# Substitutions in a minibinder against a phage portal protein

The target is a phage portal protein from an Oscillospiraceae bacterium.

Target sequence: MADENVTYAGNLSAFFAQNAQPIETVKVAVSKRFIDPTTGKPAEWELKAIPADKNGKLRNKNLKPVPVEGKHGVYTMQLDTAKYFSEMIAATVAFPNLSDAELQNSYGVMGEEALLGKMLLPGEYDNLLAAVQSVNGYDEDAEKQADEVQQVKN

Starting minibinder: SEVEYSEEDKLAIRLMLKALKEQMSDEEFDELMNETNLKEIAKQVGGYEVEDDDLEVDIELRPDGIRWRLRRRR

Folding the sequences together gives this model.
Amino acid sequence: MADENVTYAGNLSAFFAQNAQPIETVKVAVSKRFIDPTTGKPAEWELKAIPADKNGKLRNKNLKPVPVEGKHGVYTMQLDTAKYFSEMIAATVAFPNLSDAELQNSYGVMGEEALLGKMLLPGEYDNLLAAVQSVNGYDEDAEKQADEVQQVKN
Amino acid sequence: SEVEYSEEDKLAIRLMLKALKEQMSDEEFDELMNETNLKEIAKQVGGYEVEDDDLEVDIELRPDGIRWRLRRRR
């Protein structure tokens, strides 16, 4: 057997599932309003990245037909961004359990999207979304490091 | 959350769904409906049946989704 052929084929070893670094949960601060009774400090949320194919399914489940502005009789499928973001958050959040019926009932809602909307202040929701995007491999952390640029956006 | 459609928009959506169904096998159409939320959209607009045969649909598949245009028959 030629060693060059083995070397050429063996470079795949880093990409095998058993050799890849595992996807681990990340703890993030989302809100100061939910105090962990065991620590006395704000409870941290736990996030875990979802596979790219699961994210693709979330996108496909959140399309809506809309007319194209300025083009009579023309329609397109548009991503329902708000619903998609809420479903991406729900799929990424490992703790708290946003599907828990007692938790949802305590806010008088049914469903994870409605729960997030009642549970969080607008800035907390935005921060959670940014953290969810970062955990899922979007390059949002560079924008957070440039805080002065973030303030100009508003 | 559900979008309220005008009756004109519902017709346009039904025509698009009907055209998609006609362009593919039943199995391909069922897969498309199950892989997307088109099944739920179809429920909102009354299915795929169209009572007005004066209209045609041009469908364009784009990398960012589906676009369609309504036209009247001559």

All structures and binding outcomes described here are computed, not measured.

## The binder's second strand and neighboring helices

For the pair p.Arg67Tyr and p.Trp68Tyr, the predicted change in binding is a decrease, so the starting design remains the reference, the best design so far. In its second strand, Arg67 touches target Val74 near the like-charged Lys71, while Trp68 packs against target Pro65, Tyr75, Thr76 and Met77 and pairs its backbone with Tyr75. The variant has no reliable modelled pose, but a smaller ring at 68 may cost more than removing the charge repulsion gains.

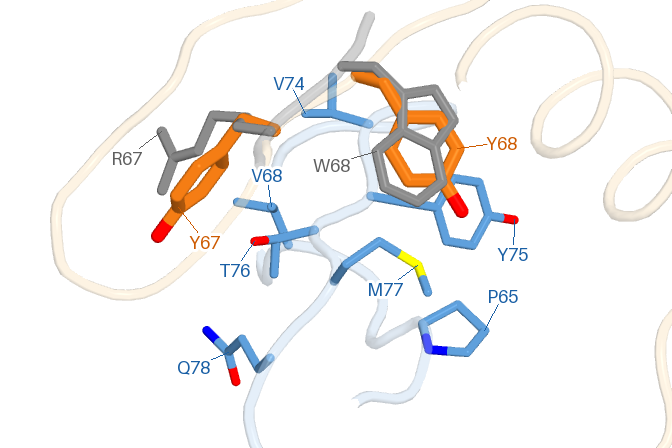
Binder p.Arg67Tyr and p.Trp68Tyr near target Pro65 and Val74 to Met77, with old side chains gray, new ones orange and target residues blue. Throughout, dashed lines are the polar contacts of just the one model drawn; only those that persist from model to model count as bonds in the text.

Applied to the reference, p.Ser1Glu and p.Leu70Gln are predicted to be detrimental to binding. Binder Ser1 only grazes target Asp80, whereas Leu70 pairs its backbone with target Gly73 and rests on Tyr75. The variant's placement is uncertain. An acid near Asp80 or a polar group on the strand could each be responsible.

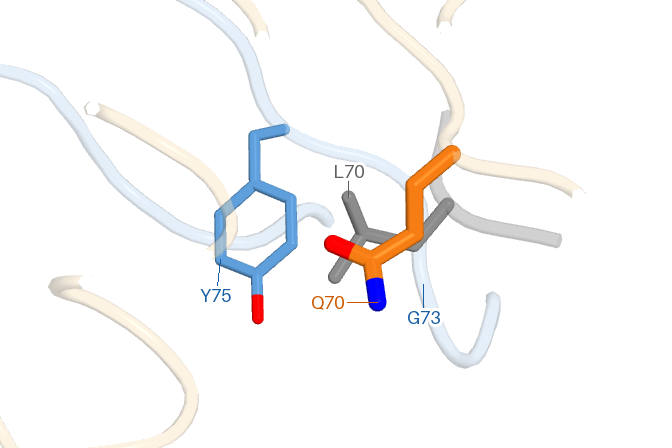
Binder p.Leu70Gln beside target Gly73 and Tyr75.

Within the binding region, p.Glu35Tyr and p.Arg69Leu together disfavor predicted binding. Glu35, in the binder's second helix, lightly touches target Asn60 and Lys61, and Arg69 lies against target Val74. Leucine might seem a natural partner for valine, but no dependable pose emerges, and the two effects cannot be separated.

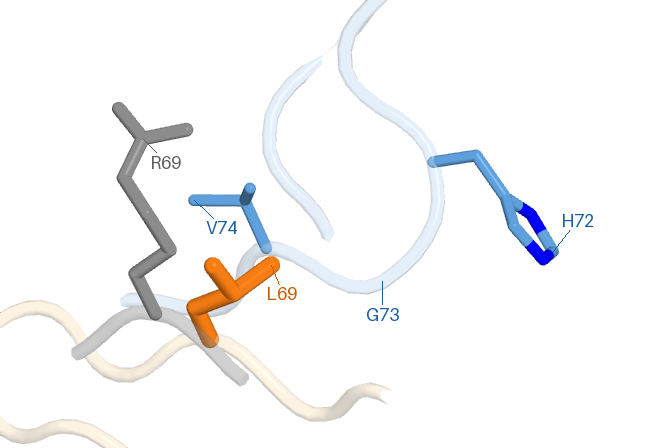
Binder p.Arg69Leu beside target His72, Gly73 and Val74.

When introduced together, p.Met16Leu and p.Leu70Ala impair modelled binding. Met16, in the binder's first helix, has only a glancing contact with target Met77. Alanine at 70 can still make backbone hydrogen bonds but favors strands less than leucine does. That is only a possible cause, since the variant is not placed reliably.

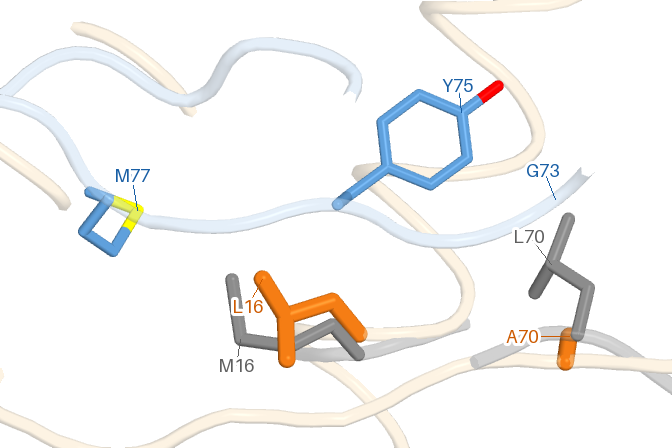
Binder p.Met16Leu and p.Leu70Ala, overlaid on the earlier design's pose, near target Gly73, Tyr75 and Met77.

In the p.Ile41Leu variant, predicted recognition of the target is poorer. Ile41, in the binder's third helix, packs against target Pro65. Leucine is equally large and similarly hydrophobic, so the unsettled pose suggests that the position of the side chain's branch matters.

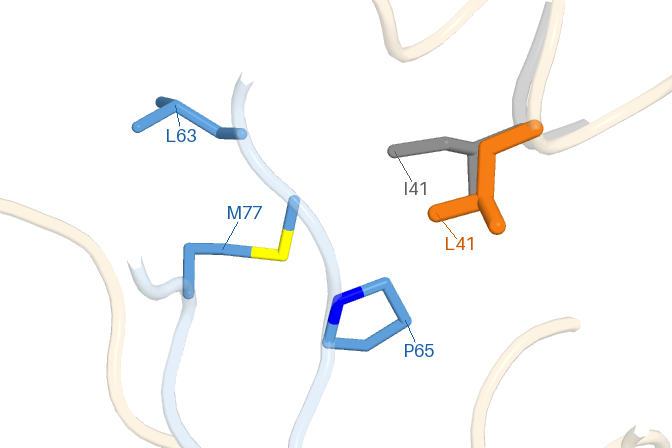
Binder p.Ile41Leu among target Leu63, Pro65 and Met77.

Placed in the reference, p.Tyr5Leu and p.Trp68Asp shift predicted binding unfavorably. Both original rings contact target Pro65, with Tyr5 reaching it from the binder's N-terminal loop. No clear binding mode remains. Aspartate plausibly suits this largely nonpolar patch poorly, although the loss of Tyr5 may contribute.

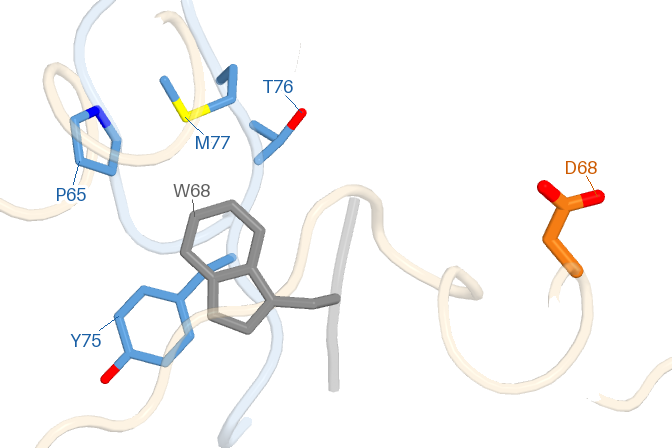
Binder p.Trp68Asp, overlaid on the earlier design's pose, facing target Pro65, Tyr75, Thr76 and Met77.

## Around target Tyr75 and Lys61

For p.Ala12Leu, the computed change in binding is a decrease. Ala12, in the binder's first helix, sits against the ring of target Tyr75. The variant's pose is unresolved, but a site that fits a methyl group may have no room for leucine.

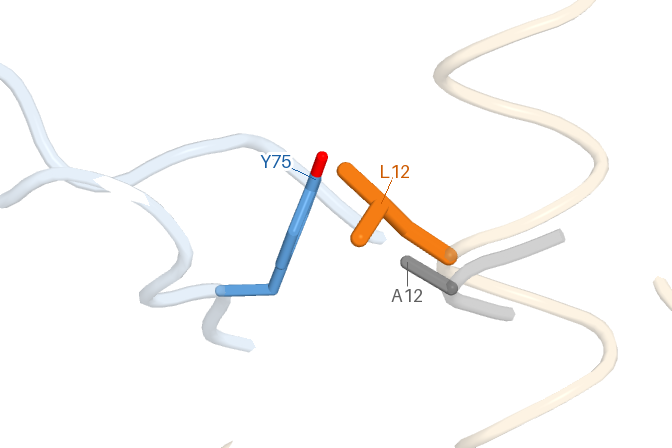
Binder p.Ala12Leu, overlaid on the earlier design's pose, beside target Tyr75.

Applied alone, p.Arg69His is predicted to be detrimental to binding. Arginine can lay its long aliphatic stem along target Val74, which a short, rigid imidazole may not reproduce. This would also fit the earlier leucine variant, though neither yields a trustworthy pose.

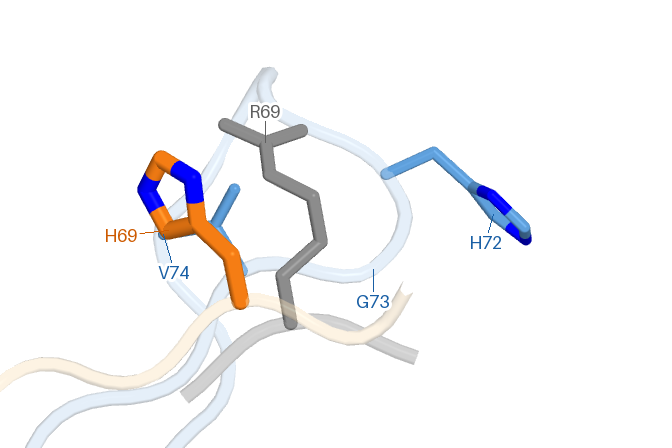
Binder p.Arg69His near target His72, Gly73 and Val74.

At the interface, p.Glu8Ile and p.Asn37Phe strongly disfavor modelled binding. Binder Glu8 merely brushes target Tyr75. Asn37, in a binder loop, nestles against target Lys61, Asn62 and Leu63, hydrogen bonding to the backbone of Asn60, Lys61 and Leu63. A bulky ring may not fit there, but the variant has no firm pose and either substitution could be at fault.

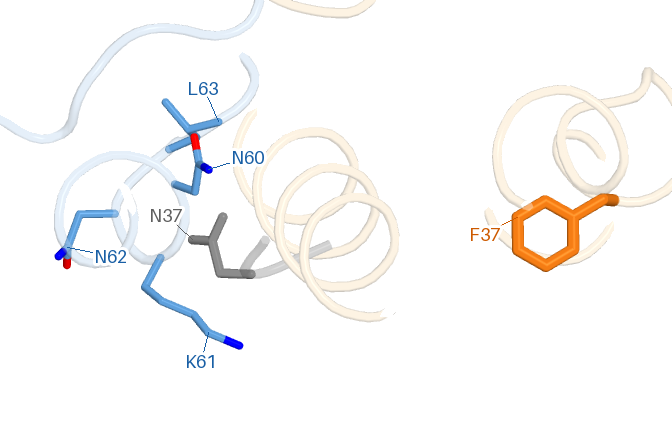
Binder p.Asn37Phe, overlaid on the earlier design's pose, against target Asn60 to Leu63.

When introduced alone, p.Trp68Phe impairs predicted binding and leaves the pose in doubt. Phenylalanine is still aromatic, but probably cannot span target Pro65, Tyr75, Thr76 and Met77 as the larger indole does. The same inference fits the variants carrying tyrosine or aspartate here.

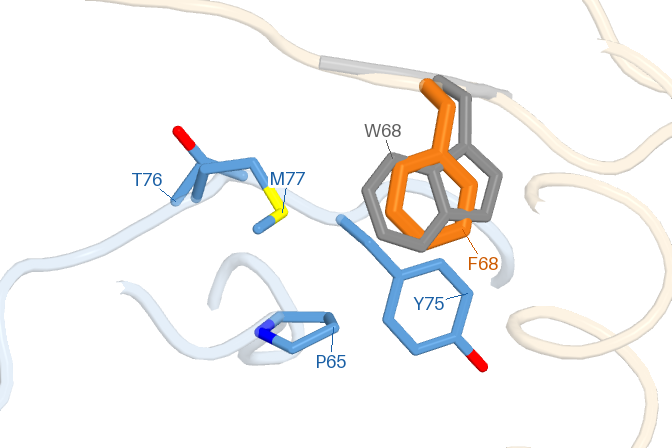
Binder p.Trp68Phe facing target Pro65, Tyr75, Thr76 and Met77.

In the p.Ile66Val variant, modelled recognition is poorer. Binder Ile66 uses its backbone to hydrogen bond with target Thr76 and Met77. Valine could do the same, so these contacts do not explain the result or the uncertain pose. The missing carbon may help support the strand.

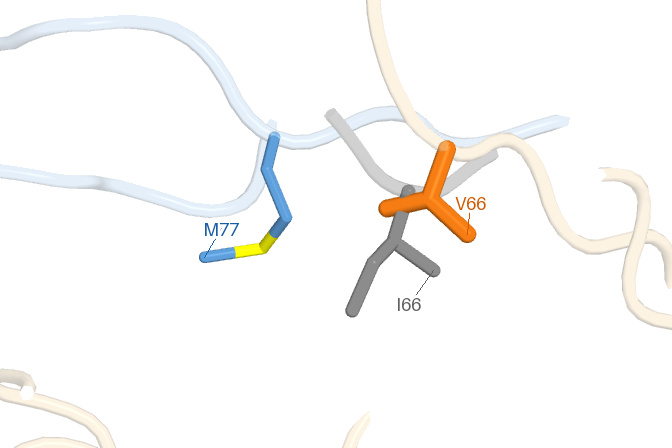
Binder p.Ile66Val beside target Met77.

Placed in the reference, p.Glu8Gln and p.Leu38Ala shift predicted binding sharply downward, with no convincing pose. Binder Glu8 only skims target Tyr75, and Leu38, in the third helix, only skims Met77. Such faint contacts do not account for so large a drop. The glutamate's charge or the leucine's packing within the binder may matter.

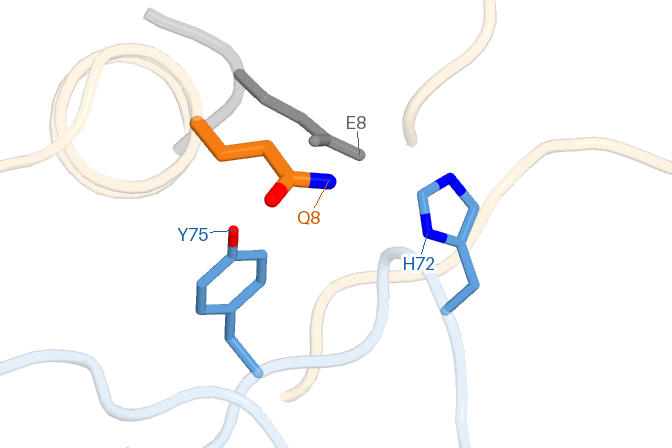
Binder p.Glu8Gln near target His72 and Tyr75.

## The N-terminal loop and the paired strands

For p.Val3Ile with p.Leu70Val, the predicted change in binding is an increase, and this variant becomes the reference. Binder Val3 hardly reaches target Lys64, whereas the longer isoleucine packs against it. Val70 gives up the contact with target Tyr75 but keeps the backbone pairing with Gly73, and its β-branched shape may suit a strand better than leucine, glutamine or alanine. Elsewhere, binder Tyr5 gains a hydrogen bond to the backbone of target Pro65, and binder Glu8 gains one to His72. Neither substitution can be credited alone.

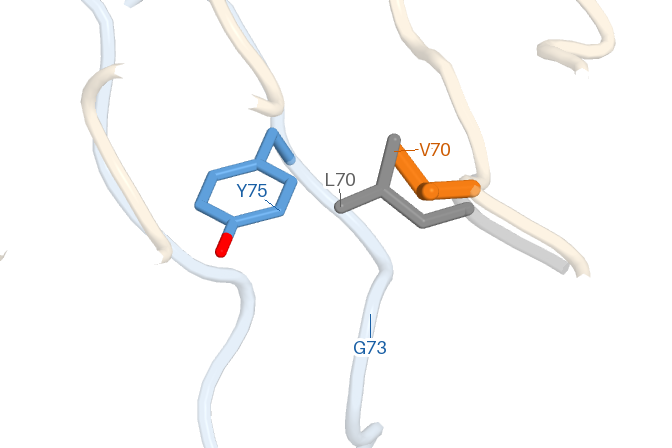
Binder p.Leu70Val beside target Gly73 and Tyr75.

Applied to this new reference, p.Ile66Arg is predicted to be detrimental to binding. The binder's backbone still hydrogen bonds to target Thr76, but no longer pairs with Met77. Together with the valine result, this suggests that isoleucine's particular shape and bulk help hold the strand in place.

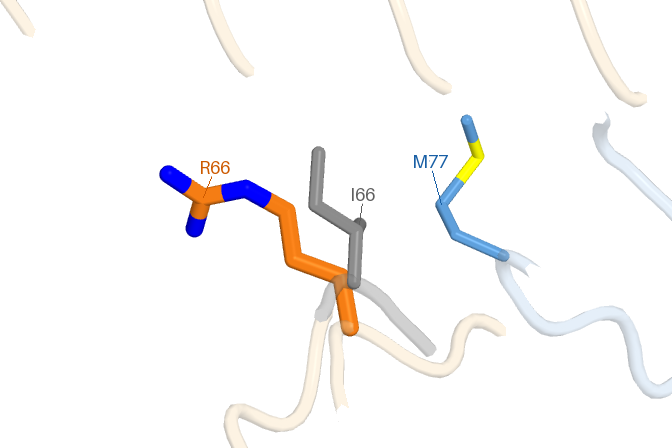
Binder p.Ile66Arg beside target Met77.

In the binding region, p.Asn34Thr and p.Asp64Lys strongly disfavor predicted binding. Asn34, in the binder's second helix, hydrogen bonds through its backbone to target Lys61, while Asp64, in a binder loop, has no lasting target contact. The variant cannot be placed with confidence. Threonine may distort the helix, or the charge reversal may disturb the loop.

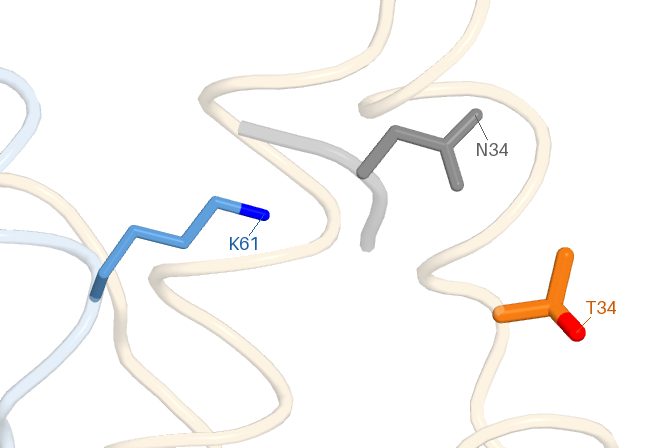
Binder p.Asn34Thr, overlaid on the earlier design's pose, near target Lys61.

When introduced together, p.Tyr5Phe and p.Glu8Leu impair computed binding. Binder Phe5 still packs on target Pro65 but lacks the hydroxyl that bonds to its backbone. Binder Leu8 loses the hydrogen bond to target His72 and only grazes Tyr75. These polar contacts therefore appear useful, though their separate contributions are unknown.

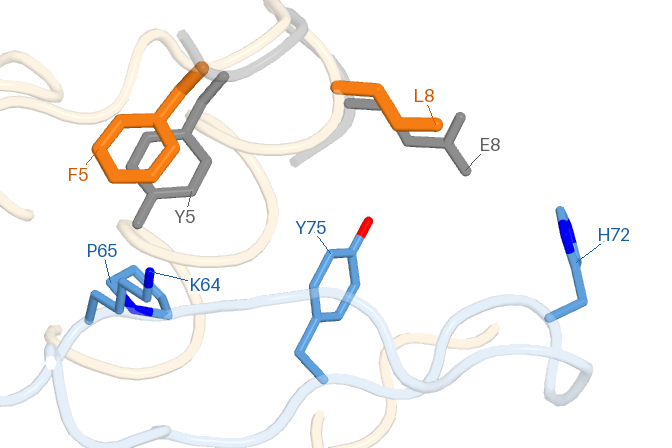
Binder p.Tyr5Phe and p.Glu8Leu near target Lys64, Pro65, His72 and Tyr75.

## Around target Met77 and Asn60

In the variant carrying p.Asn34Glu and p.Gly65Asn, predicted recognition is better, and both substitutions join the reference. Binder Glu34 keeps the backbone hydrogen bond to target Lys61. Binder Gly65 has no stable target contact, whereas Asn65 hydrogen bonds to target Thr76 and the backbone of Met77, and packs against Met77. Meanwhile, binder Asn37 loses its side-chain bonds to the backbone of target Lys61 and Leu63, along with its packing on Leu63. The new contacts at 65 are a plausible source of the gain, but helix-favoring glutamate may also help.

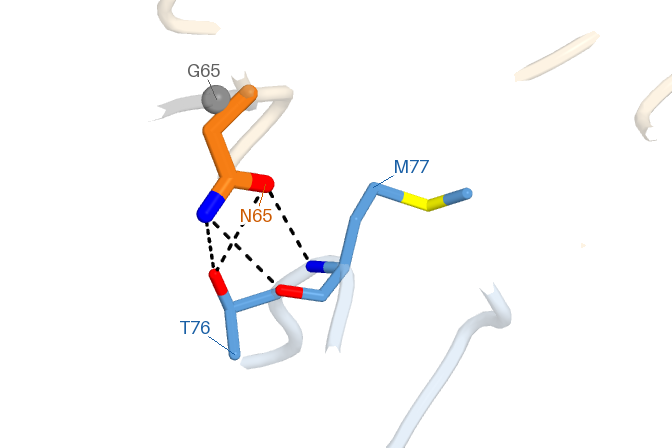
Binder p.Gly65Asn beside target Thr76 and Met77.

Placed in the reference, p.Thr36Phe shifts predicted binding favorably and is retained. Thr36, in the binder's second helix, packs on target Asn60 and bonds through its backbone to Lys61. Phenylalanine loses that bond but covers both Asn60 and the hydrophobic Leu63. Binder Glu35 now packs against and hydrogen bonds to target Asn60, and binder Ser1 bonds to target Asp80. These gains appear to outweigh the losses, which include the bonds from binder Glu34 to target Lys61 and from binder Asn65 to target Thr76.

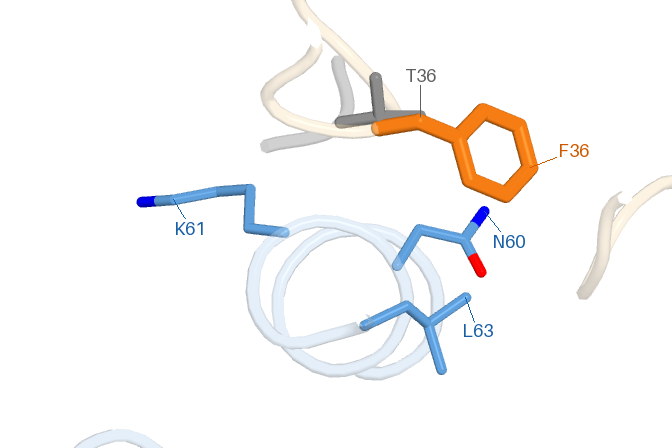
Binder p.Thr36Phe beside target Asn60, Lys61 and Leu63.

## The interface as a whole

The best design carries p.Val3Ile, p.Asn34Glu, p.Thr36Phe, p.Gly65Asn and p.Leu70Val. It has a confidently modelled interface and is predicted to bind far better than the starting design.

Final minibinder: SEIEYSEEDKLAIRLMLKALKEQMSDEEFDELMEEFNLKEIAKQVGGYEVEDDDLEVDIELRPDNIRWRVRRRR

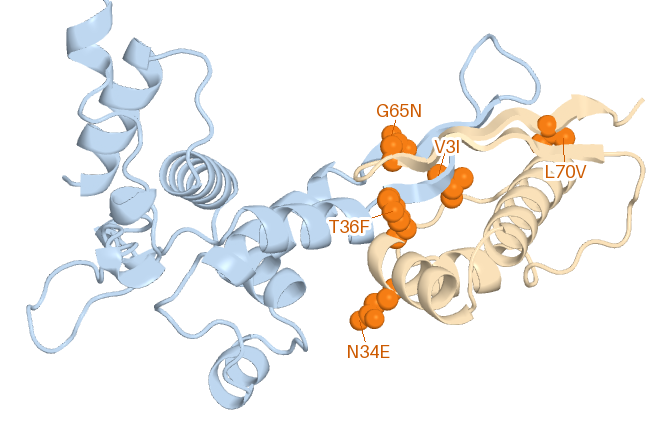
The final complex, with the target pale blue, the binder pale orange and side chains that differ from the start shown as orange spheres.

The predictions favor a binder strand that pairs with the target's backbone at Gly73, Tyr75 and Met77. Along that strand, they favor tryptophan at 68 to cover target Pro65 and Tyr75 to Met77, isoleucine at 66, and arginine at 69 against target Val74. Asparagine at 65 and valine at 70 also appear suitable, although each arrives with another substitution.

Around the strand, target Pro65 is enclosed by binder Tyr5, Ile13 and Ile41, while target Tyr75 meets the small Ala12 and the hydrogen-bonding Asp9. Toward the edges, the models favor an aromatic ring at binder position 36 against target Asn60 and Leu63. The best design also packs Ile3 on target Lys64 and keeps polar groups for specific partners: the Tyr5 hydroxyl for the Pro65 backbone, Glu8 for His72 and Glu35 for Asn60.

The predictions argue against smaller side chains at binder position 68, added bulk at 12, and even conservative replacement of Ile41 or Ile66. Paired substitutions also suggest caution over removing Glu8 or placing a large ring at 37.